The site on this toxin from Pseudomonadota posed a mixed chemical problem. Its largely helical surface carried a run of acidic side chains next to exposed aromatic and aliphatic ones, so a binder had to accommodate negative charge and nonpolar surface within one footprint.

Target sequence: MKGYVLSKAAVADLDDIWDYTFDNWGQEQADRYVNDIRKACEALGLGQRSGRPIDDIWPGLFKLAINSHFLFYRALEDGRAGIVRILHKRMNVEARLGDTPLH

Starting antibody Fv: VH: EVQLVESGGGLVQPGGSLRLSCAASGFDDDRYFMHWVRQAPGKGLEWVASIKLNRDRTYYADSVKGRFTISADTSKNTAYLQMNSLRAEDTAVYYCARGTYTLGSTSRMYFQYWGQGTLVTVSS VL: DIQMTQSPSSLSASVGDRVTITCRASQSVGNNLAWYQQKPGKAPKLLIYSASSLQSGVPSRFSGSRSGTDFTLTISSLQPEDFATYYCQQYRVVPFTFGQGTKVEIK

Computed backbone of the complex, before any changes:
């Protein structure tokens, strides 16, 4: 059992998601939506879910759909799932991933 | 032991300005909201403003929009309420309050921690 | 805006009494409701969050419940330190709104 870790960019993505959801639908929806994303991250870390490889675009990266978003992640050397970004399905994914510092 | 300490209250004439401060100590959470809540003498509680410090997002009650500004200096662990164009109905004890949260858990927009308040009196 | 209506506005009770205070939201707030206790000259203190969750350090004689848009704070056996004013507050949406308060007095 290895778990997961969020990049700084993925943490900022979660903050954006919470803020947007709160402003439009209130705290209960914002908490629920972010909790759904957290549970998907936990399931990736436990090996209970897996994403689709996108090696043809970004070598070593995987994509998992959750609600209206994609989780982009890679397997880390210590066995954890490294969550790189959490992007809305309608965003320009190539532009957003291309600007992401990988830590 | 966590602590919130308000300061900056006092007597001011209508149309005047005051700046309230809320100094926080003993907190180790890096995700939190700061709130201002006021209570007019003999009256109930009224939410005034909130700030989400990691995002610098602000929220205001309609009664104070355009007159009050909430801000924060995270290097000093201090939140502020700049109050302009003060009116007699702004007379109250002003409390600061704080809620904390982690991403992926129940948000703490409820007011978990409170200061002891600072009195603002707006009178001719 | 969501209005919170508390009842009663005041009540008199004796030590050992079961006390019930109600709060009704004008619209659904889900479970995003908190209860606060305030004693004269003091800041409010959080008792209950998420409608029914007891804040750490609050005695178990305090409990909260929800039925739709109606919320209840119950003190199962009133103690001398429980004479205070109690407020409900919704935190689902801005503006965050409080009930008018319920003063619990010695009979």

All structures and outcomes here came from interface predictions, and no affinity was measured. Binder residues are labelled HC (heavy chain) or LC (light chain) and numbered sequentially along each chain; residues without a chain label belong to the target. Each step was compared with the parent sequence, meaning the best design up to that point.

In the starting model, basic residues of HC CDR1 and CDR2 faced Asp15, Asp16, Asp19 and Asp23. HC CDR3 ran past Val11, Leu14 and Trp18, while LC CDR3 met Phe22 and Gln27.

## Step 1: HC 33 and 105, LC 91

Changing HC phenylalanine 33 to leucine, HC serine 105 to asparagine and LC tyrosine 91 to lysine was predicted to be damaging. In the parent, HC Phe33 lay against Trp18, LC Tyr91 lay against Gln27, and HC Ser105 grazed Asp31. The variant could not be placed reliably on the target. Losing aromatic packing was a plausible cause, although no single substitution could be blamed.

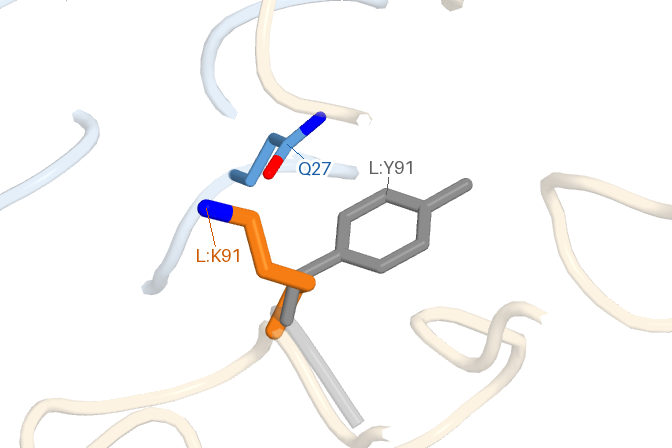
LC tyrosine 91 to lysine beside Gln27, with the old side chain in gray, the new one in orange and target residues in blue. Only one of the repeated predictions is pictured each time, with dashes for its possible hydrogen bonds; the description keeps to bonds found in a majority of the models.

## Step 2: HC 57

HC arginine 57 to asparagine, in CDR2, ranked worse. The arginine had rested on Asp19 and formed salt bridges with Asp19 and Asp23, whereas the variant had no dependable binding geometry. Asparagine is short and neutral, suggesting that this position needed reach, positive charge or both.

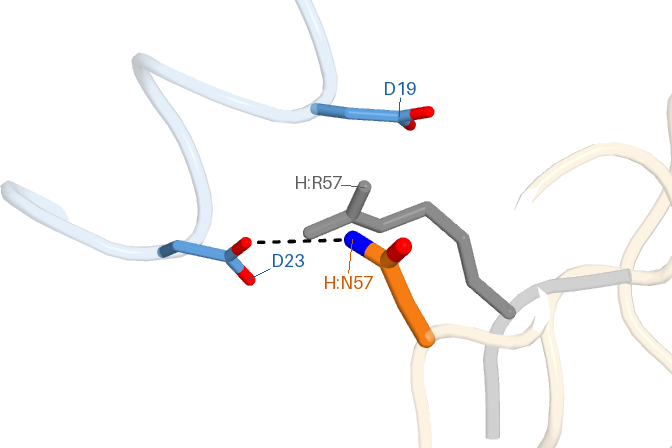
HC arginine 57 to asparagine, shown with Asp19 and Asp23.

## Step 3: HC 31 and 109, LC 96

With HC arginine 31 to isoleucine, HC methionine 109 to phenylalanine and LC phenylalanine 96 to methionine, predicted binding was reduced. HC Arg31 had paired with Asp15, HC Met109 had fitted among Trp18, Phe22 and Gln27, and LC Phe96 had touched Phe22. The variant's placement was uncertain, so the cost of removing a charge could not be separated from that of reshaping the nonpolar contacts.

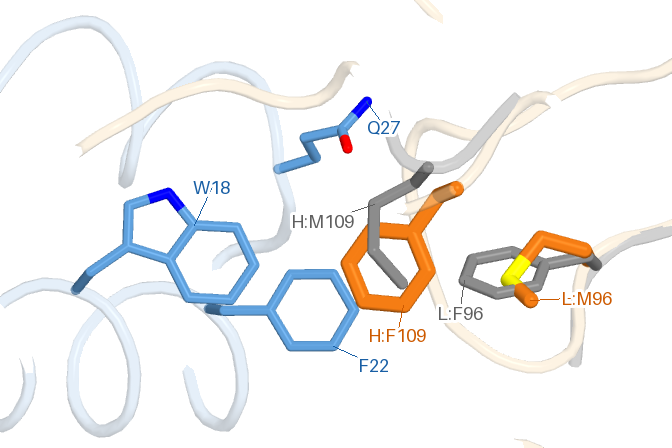
HC methionine 109 to phenylalanine and LC phenylalanine 96 to methionine, laid onto the parent's pose near Trp18, Phe22 and Gln27.

## Step 4: LC 92

LC arginine 92 to glutamine, in CDR3, was predicted to be strongly advantageous. The arginine had contributed a main-chain hydrogen bond to the backbone of Gln27. Glutamine kept it, packed against Gly26 and added hydrogen bonding to the backbone of Gln27 and Glu28. Its neutral amide, both a donor and an acceptor, apparently suited the exposed main chain at the start of this helix. The variant became the parent sequence.

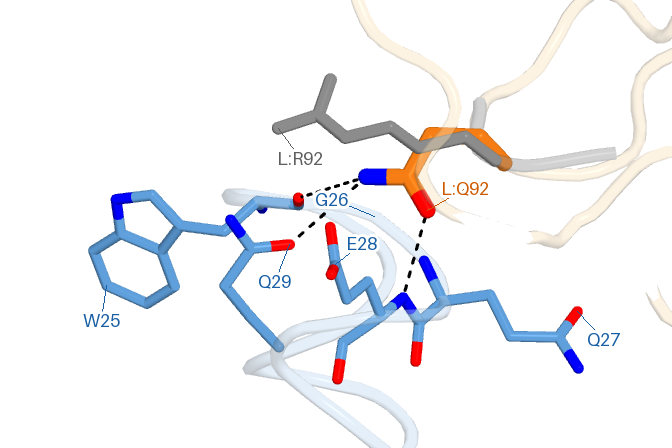
LC arginine 92 to glutamine beside the target segment from Trp25 to Gln29.

## Step 5: HC 55, 57 and 59

The combination of HC arginine 55 to glutamine, arginine 57 to glycine and tyrosine 59 to phenylalanine ranked far worse. HC Arg55 had formed salt bridges with Asp16 and Asp19, and HC Arg57 with Asp23, while HC Tyr59 had covered Phe22 and hydrogen-bonded to Asp23. No credible complex emerged. Together the substitutions stripped CDR2 of charges and a hydroxyl that faced the aspartates, which probably explained the large loss.

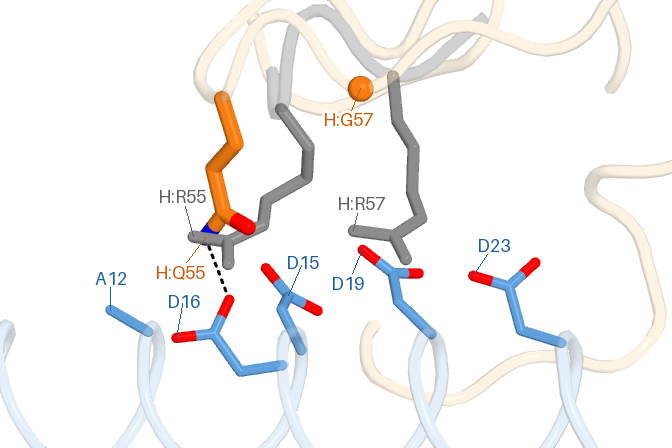
HC arginine 55 to glutamine and arginine 57 to glycine, opposite Asp15, Asp16, Asp19 and Asp23.

## Step 6: HC 52, 59 and 101

HC lysine 52 to tryptophan, tyrosine 59 to methionine and tyrosine 101 to phenylalanine together reduced predicted binding. HC Trp52 lay against Asp15 and Trp18, but the lysine's salt bridge to Asp19 was gone, as was that of HC Arg55. HC Met59 still met Phe22 without the hydrogen bond to Asp23, and HC Phe101 lost a marginal contact with Asp15. Nonpolar bulk seemed a poor exchange for polar partners of the carboxylates.

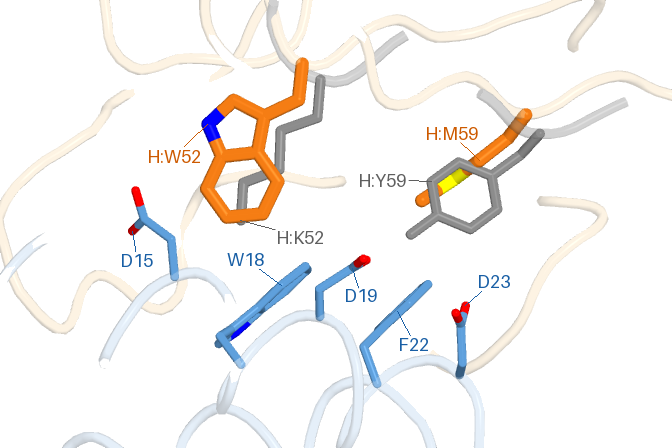
HC lysine 52 to tryptophan and tyrosine 59 to methionine, with Asp15, Trp18, Asp19, Phe22 and Asp23.

## Step 7: HC 103

HC leucine 103 to valine, in CDR3, was predicted to be tolerated. Both side chains packed against Val11 and Leu14, so the smaller one appeared sufficient for this nonpolar patch. With no clear gain, the parent sequence kept leucine.

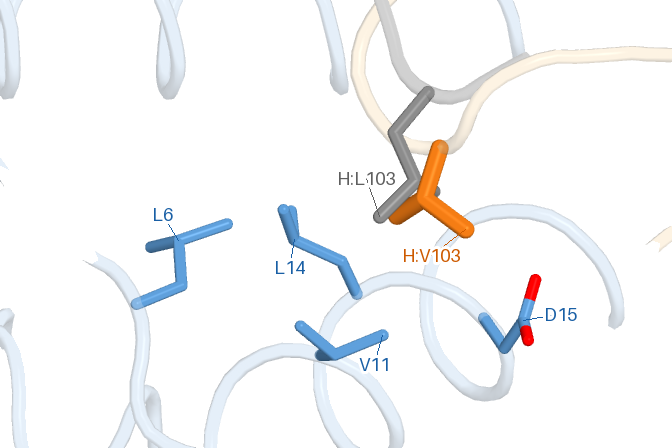
HC leucine 103 to valine near Leu6, Val11, Leu14 and Asp15.

## Step 8: HC 33 and 104, LC 91

Predicted binding was improved by HC phenylalanine 33 to tyrosine, HC glycine 104 to phenylalanine and LC tyrosine 91 to tryptophan. HC Gly104 had only skimmed Val34, Asn35 and Arg38; the new ring settled among Tyr4, Leu6, Leu14, Val34, Ile37 and Arg38, a largely hydrophobic pocket. HC Tyr33 exchanged packing on Trp18 for a hydrogen bond to Asp19, and LC Trp91 maintained the contact with Gln27.

Nearby, HC Ser105 gained a hydrogen bond to Asp15 and HC Thr106 reached Trp18 and Val34, while HC Leu103 left Val11 and HC Arg55 lost Asp15 and Asp19. Filling the pocket was the most conspicuous change, but its contribution was not isolated. All three substitutions were carried forward.

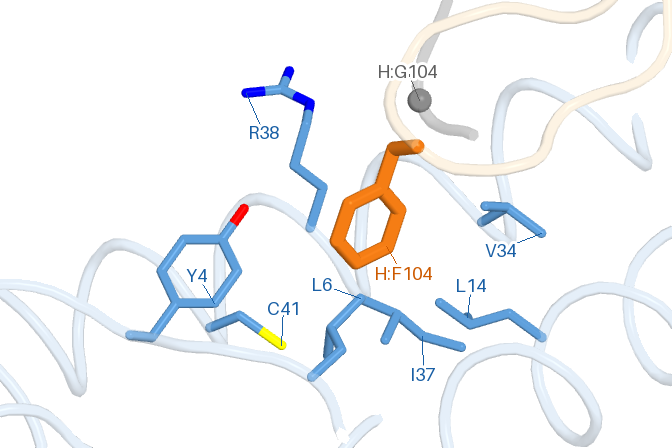
HC glycine 104 to phenylalanine among Tyr4, Leu6, Leu14, Val34, Ile37, Arg38 and Cys41.

## Step 9: HC 103 and 105

HC leucine 103 to valine, now paired with HC serine 105 to glycine, ranked better. Neither residue at HC 103 held a stable target contact, and HC Gly105 gave up the serine's hydrogen bond to Asp15, merely brushing Leu14, Asp15 and Trp18. The contacts therefore did not explain the gain. Smaller neighbours might have eased the loop's fit around HC Phe104. Both substitutions entered the parent sequence.

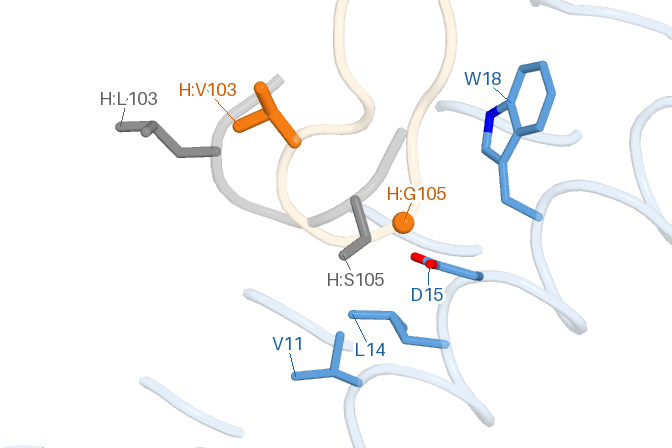
HC serine 105 to glycine and leucine 103 to valine, with Val11, Leu14, Asp15 and Trp18.

## Step 10: HC 57 and 59, LC 30

A variant carrying HC arginine 57 to tyrosine, HC tyrosine 59 to glycine and LC glycine 30 to aspartate was predicted to be damaging. HC Tyr57 still lay on Asp19 but could not form the salt bridge to Asp23, and HC Gly59 lost the packing against Phe22 and Asp23. LC Asp30, in CDR1, brought a negative charge close to Glu28. Any of these could have contributed.

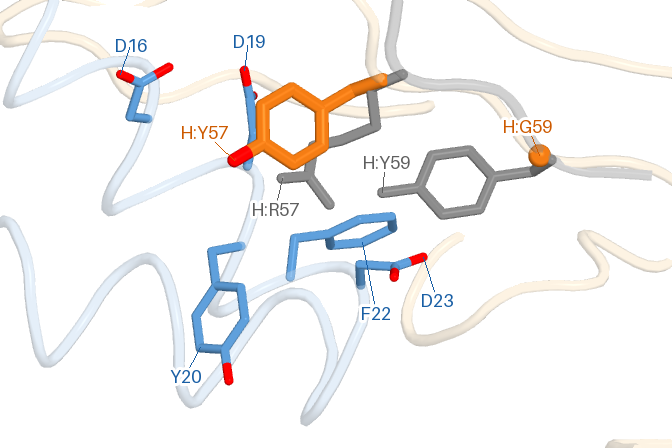
HC arginine 57 to tyrosine and tyrosine 59 to glycine, near Asp19, Tyr20, Phe22 and Asp23.

## Step 11: HC 31 and 108, LC 94

HC arginine 31 to glutamine, HC arginine 108 to leucine and LC valine 94 to methionine ranked worse as a set. The CDR1 salt bridge to Asp15 gave way to glancing contacts with Val11 and Asp15. HC 108 stayed marginal to Gln27, and LC Met94 met Phe22 as valine had, although HC Tyr59 lost its contact with that ring. Reduced positive charge against an acidic surface was one likely factor.

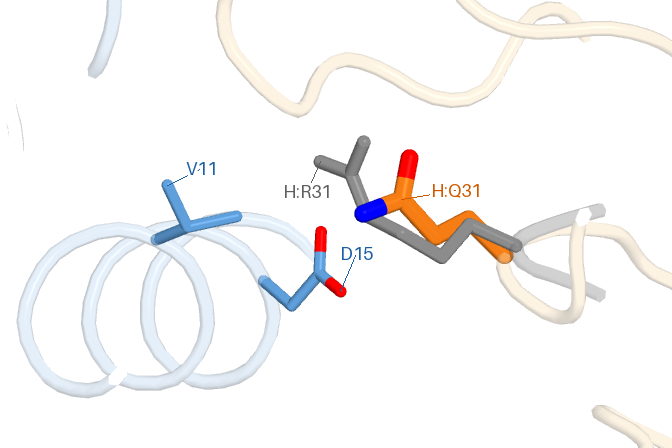
HC arginine 31 to glutamine beside Val11 and Asp15.

## Step 12: HC 57 and 107

After HC arginine 57 to lysine and HC serine 107 to glycine, predicted binding was essentially unchanged. Lysine preserved both the packing on Asp19 and the salt bridge to Asp23. HC Gly107 lost contact with Trp18 but kept the main-chain hydrogen bond to Gln27, which needs no side chain. Gains and losses elsewhere appeared to balance, and neither substitution was retained.

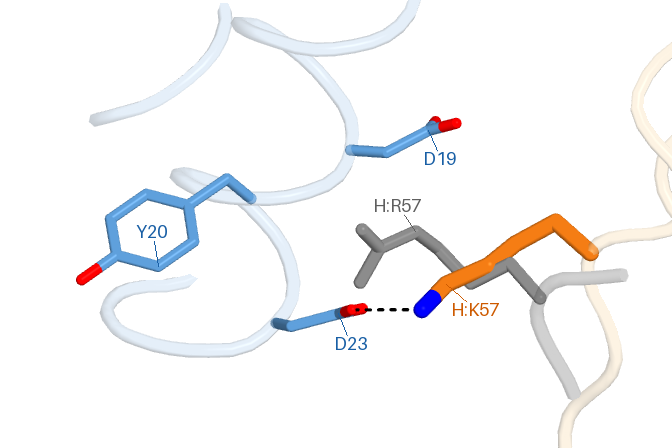
HC arginine 57 to lysine, shown with Asp19, Tyr20 and Asp23.

## Step 13: LC 91

Reverting LC tryptophan 91 to tyrosine reduced predicted binding. Either ring packed against Gln27, but with tyrosine, HC Thr106 and HC Ser107 left Trp18, and the latter lost its hydrogen bond to Gln27. New contacts from HC Tyr101 and HC Arg108 to Asp15 evidently did not compensate. The larger indole may have helped hold HC CDR3 in position.

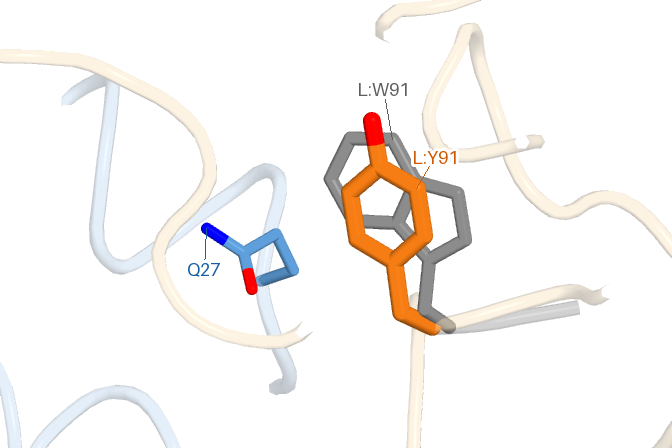
LC tryptophan 91 to tyrosine beside Gln27.

## Step 14: HC 57

On its own, HC arginine 57 to lysine was predicted to be tolerated. The lysine no longer rested on Asp19 but kept the salt bridge to Asp23. Set against the asparagine of step 2, this suggested that a long cationic side chain mattered more than the guanidinium group itself. Arginine stayed in the parent sequence.

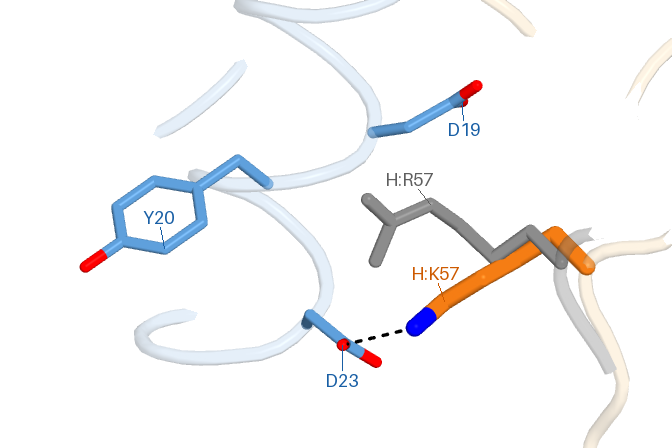
HC arginine 57 to lysine as a single substitution, facing Asp19, Tyr20 and Asp23.

## Step 15: HC 31 and LC 30

The pairing of HC arginine 31 to asparagine with LC glycine 30 to glutamine ranked worse. HC Asn31 only grazed Asp15, where arginine had formed a salt bridge. LC Gln30 pressed against Glu28, which glycine had scarcely reached. Either the missing charge or the added bulk could have been responsible.

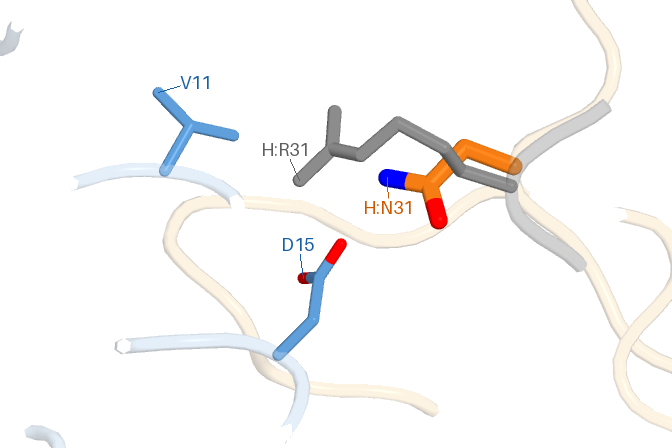
HC arginine 31 to asparagine, with Val11 and Asp15.

## Step 16: HC 33 and 57

HC tyrosine 33 to lysine with HC arginine 57 to lysine left predicted binding about unchanged. HC Lys33 found no consistent partner in place of the hydrogen bond to Asp19, while HC Lys57 still paired with Asp23. HC Arg55 regained its salt bridge to Asp19, perhaps offsetting that loss and reduced packing on Trp18. The tyrosine thus seemed dispensable, but the variant was not adopted.

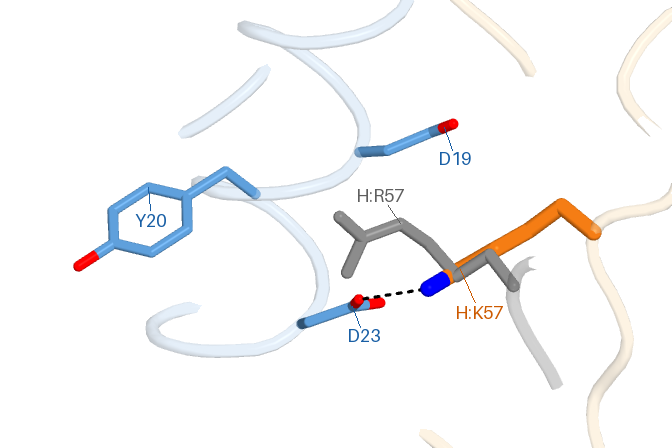
HC arginine 57 to lysine in the two-lysine variant, near Asp19, Tyr20 and Asp23.

## Step 17: LC 30

LC glycine 30 to isoleucine was predicted to be damaging. Like aspartate and glutamine before it, isoleucine turned a marginal approach to Glu28 into direct packing. Since these chemically different residues all appeared in lower-ranked variants, charge repulsion could not be the whole explanation. The loop may have needed glycine's small size or backbone freedom.

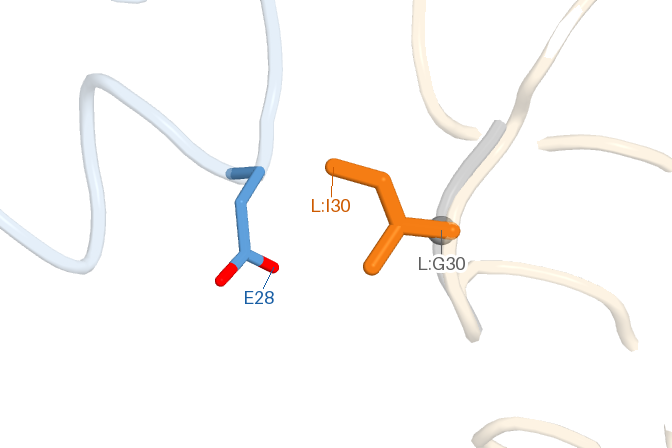
LC glycine 30 to isoleucine beside Glu28.

## Step 18: HC 31 and 107

With HC arginine 31 to tyrosine and HC serine 107 to methionine, the design ranked worse. HC Tyr31 packed against Val11 instead of pairing with Asp15, although HC Lys52 picked up that aspartate. HC Met107 lost both the contact with Trp18 and the main-chain hydrogen bond to Gln27. Given that glycine had been tolerated there, methionine might have been too large, though its effect was not tested alone.

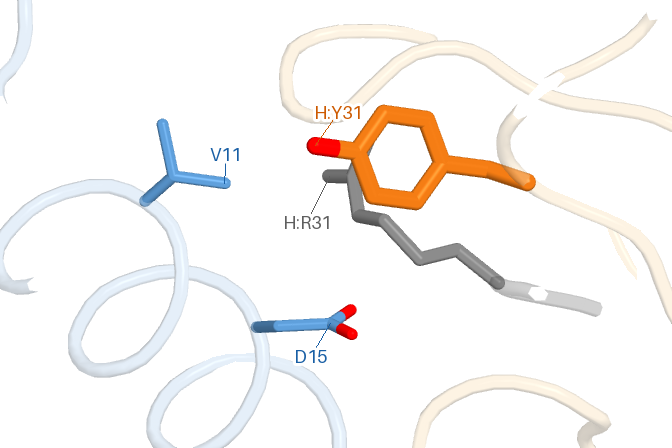
HC arginine 31 to tyrosine, shown with Val11 and Asp15.

## Final design and target preferences

The best design was the parent sequence established in step 9. It carried HC Tyr33, HC Val103, HC Phe104, HC Gly105, LC Trp91 and LC Gln92, and ranked far better than the start, with a moderately confident predicted interface.

Final sequence: VH: EVQLVESGGGLVQPGGSLRLSCAASGFDDDRYYMHWVRQAPGKGLEWVASIKLNRDRTYYADSVKGRFTISADTSKNTAYLQMNSLRAEDTAVYYCARGTYTVFGTSRMYFQYWGQGTLVTVSS VL: DIQMTQSPSSLSASVGDRVTITCRASQSVGNNLAWYQQKPGKAPKLLIYSASSLQSGVPSRFSGSRSGTDFTLTISSLQPEDFATYYCQQWQVVPFTFGQGTKVEIK

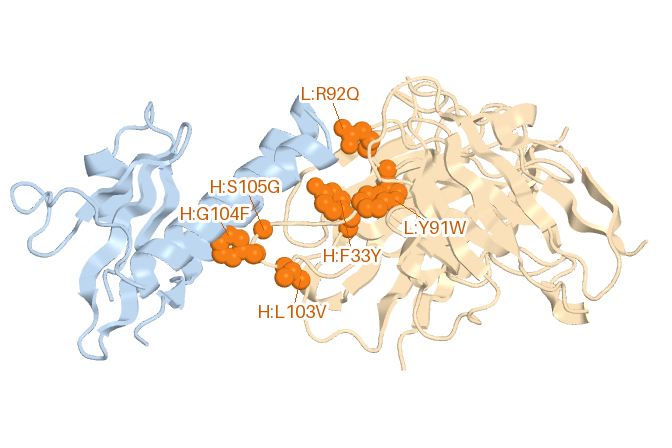
The whole final complex, with the target in pale blue, the binder in pale orange and side chains that differ from the start as orange spheres.

The predictions favored long basic side chains along the acidic helix: HC Arg31 at Asp15, HC Arg55 at Asp16, HC Lys52 at Asp19, and arginine or lysine at HC 57 for Asp23. Every variant that neutralized one of these ranked worse, although only HC 57 was tested alone.

Beside these charges, the favored design placed phenylalanine at HC 104, flanked by small residues, in the pocket lined by Leu6, Leu14, Val34 and Ile37. HC Tyr59, HC Met109, LC Val94 and LC Phe96 supplied nonpolar cover for Phe22, and HC CDR3 also lay over Trp18. Around Gln27 and Glu28, single substitutions supported tryptophan at LC 91 and glutamine at LC 92, the latter giving a large predicted gain. The predictions argued against removing positive charge opposite the aspartates, replacing glycine at LC 30 and, less certainly, adding bulk at HC 107.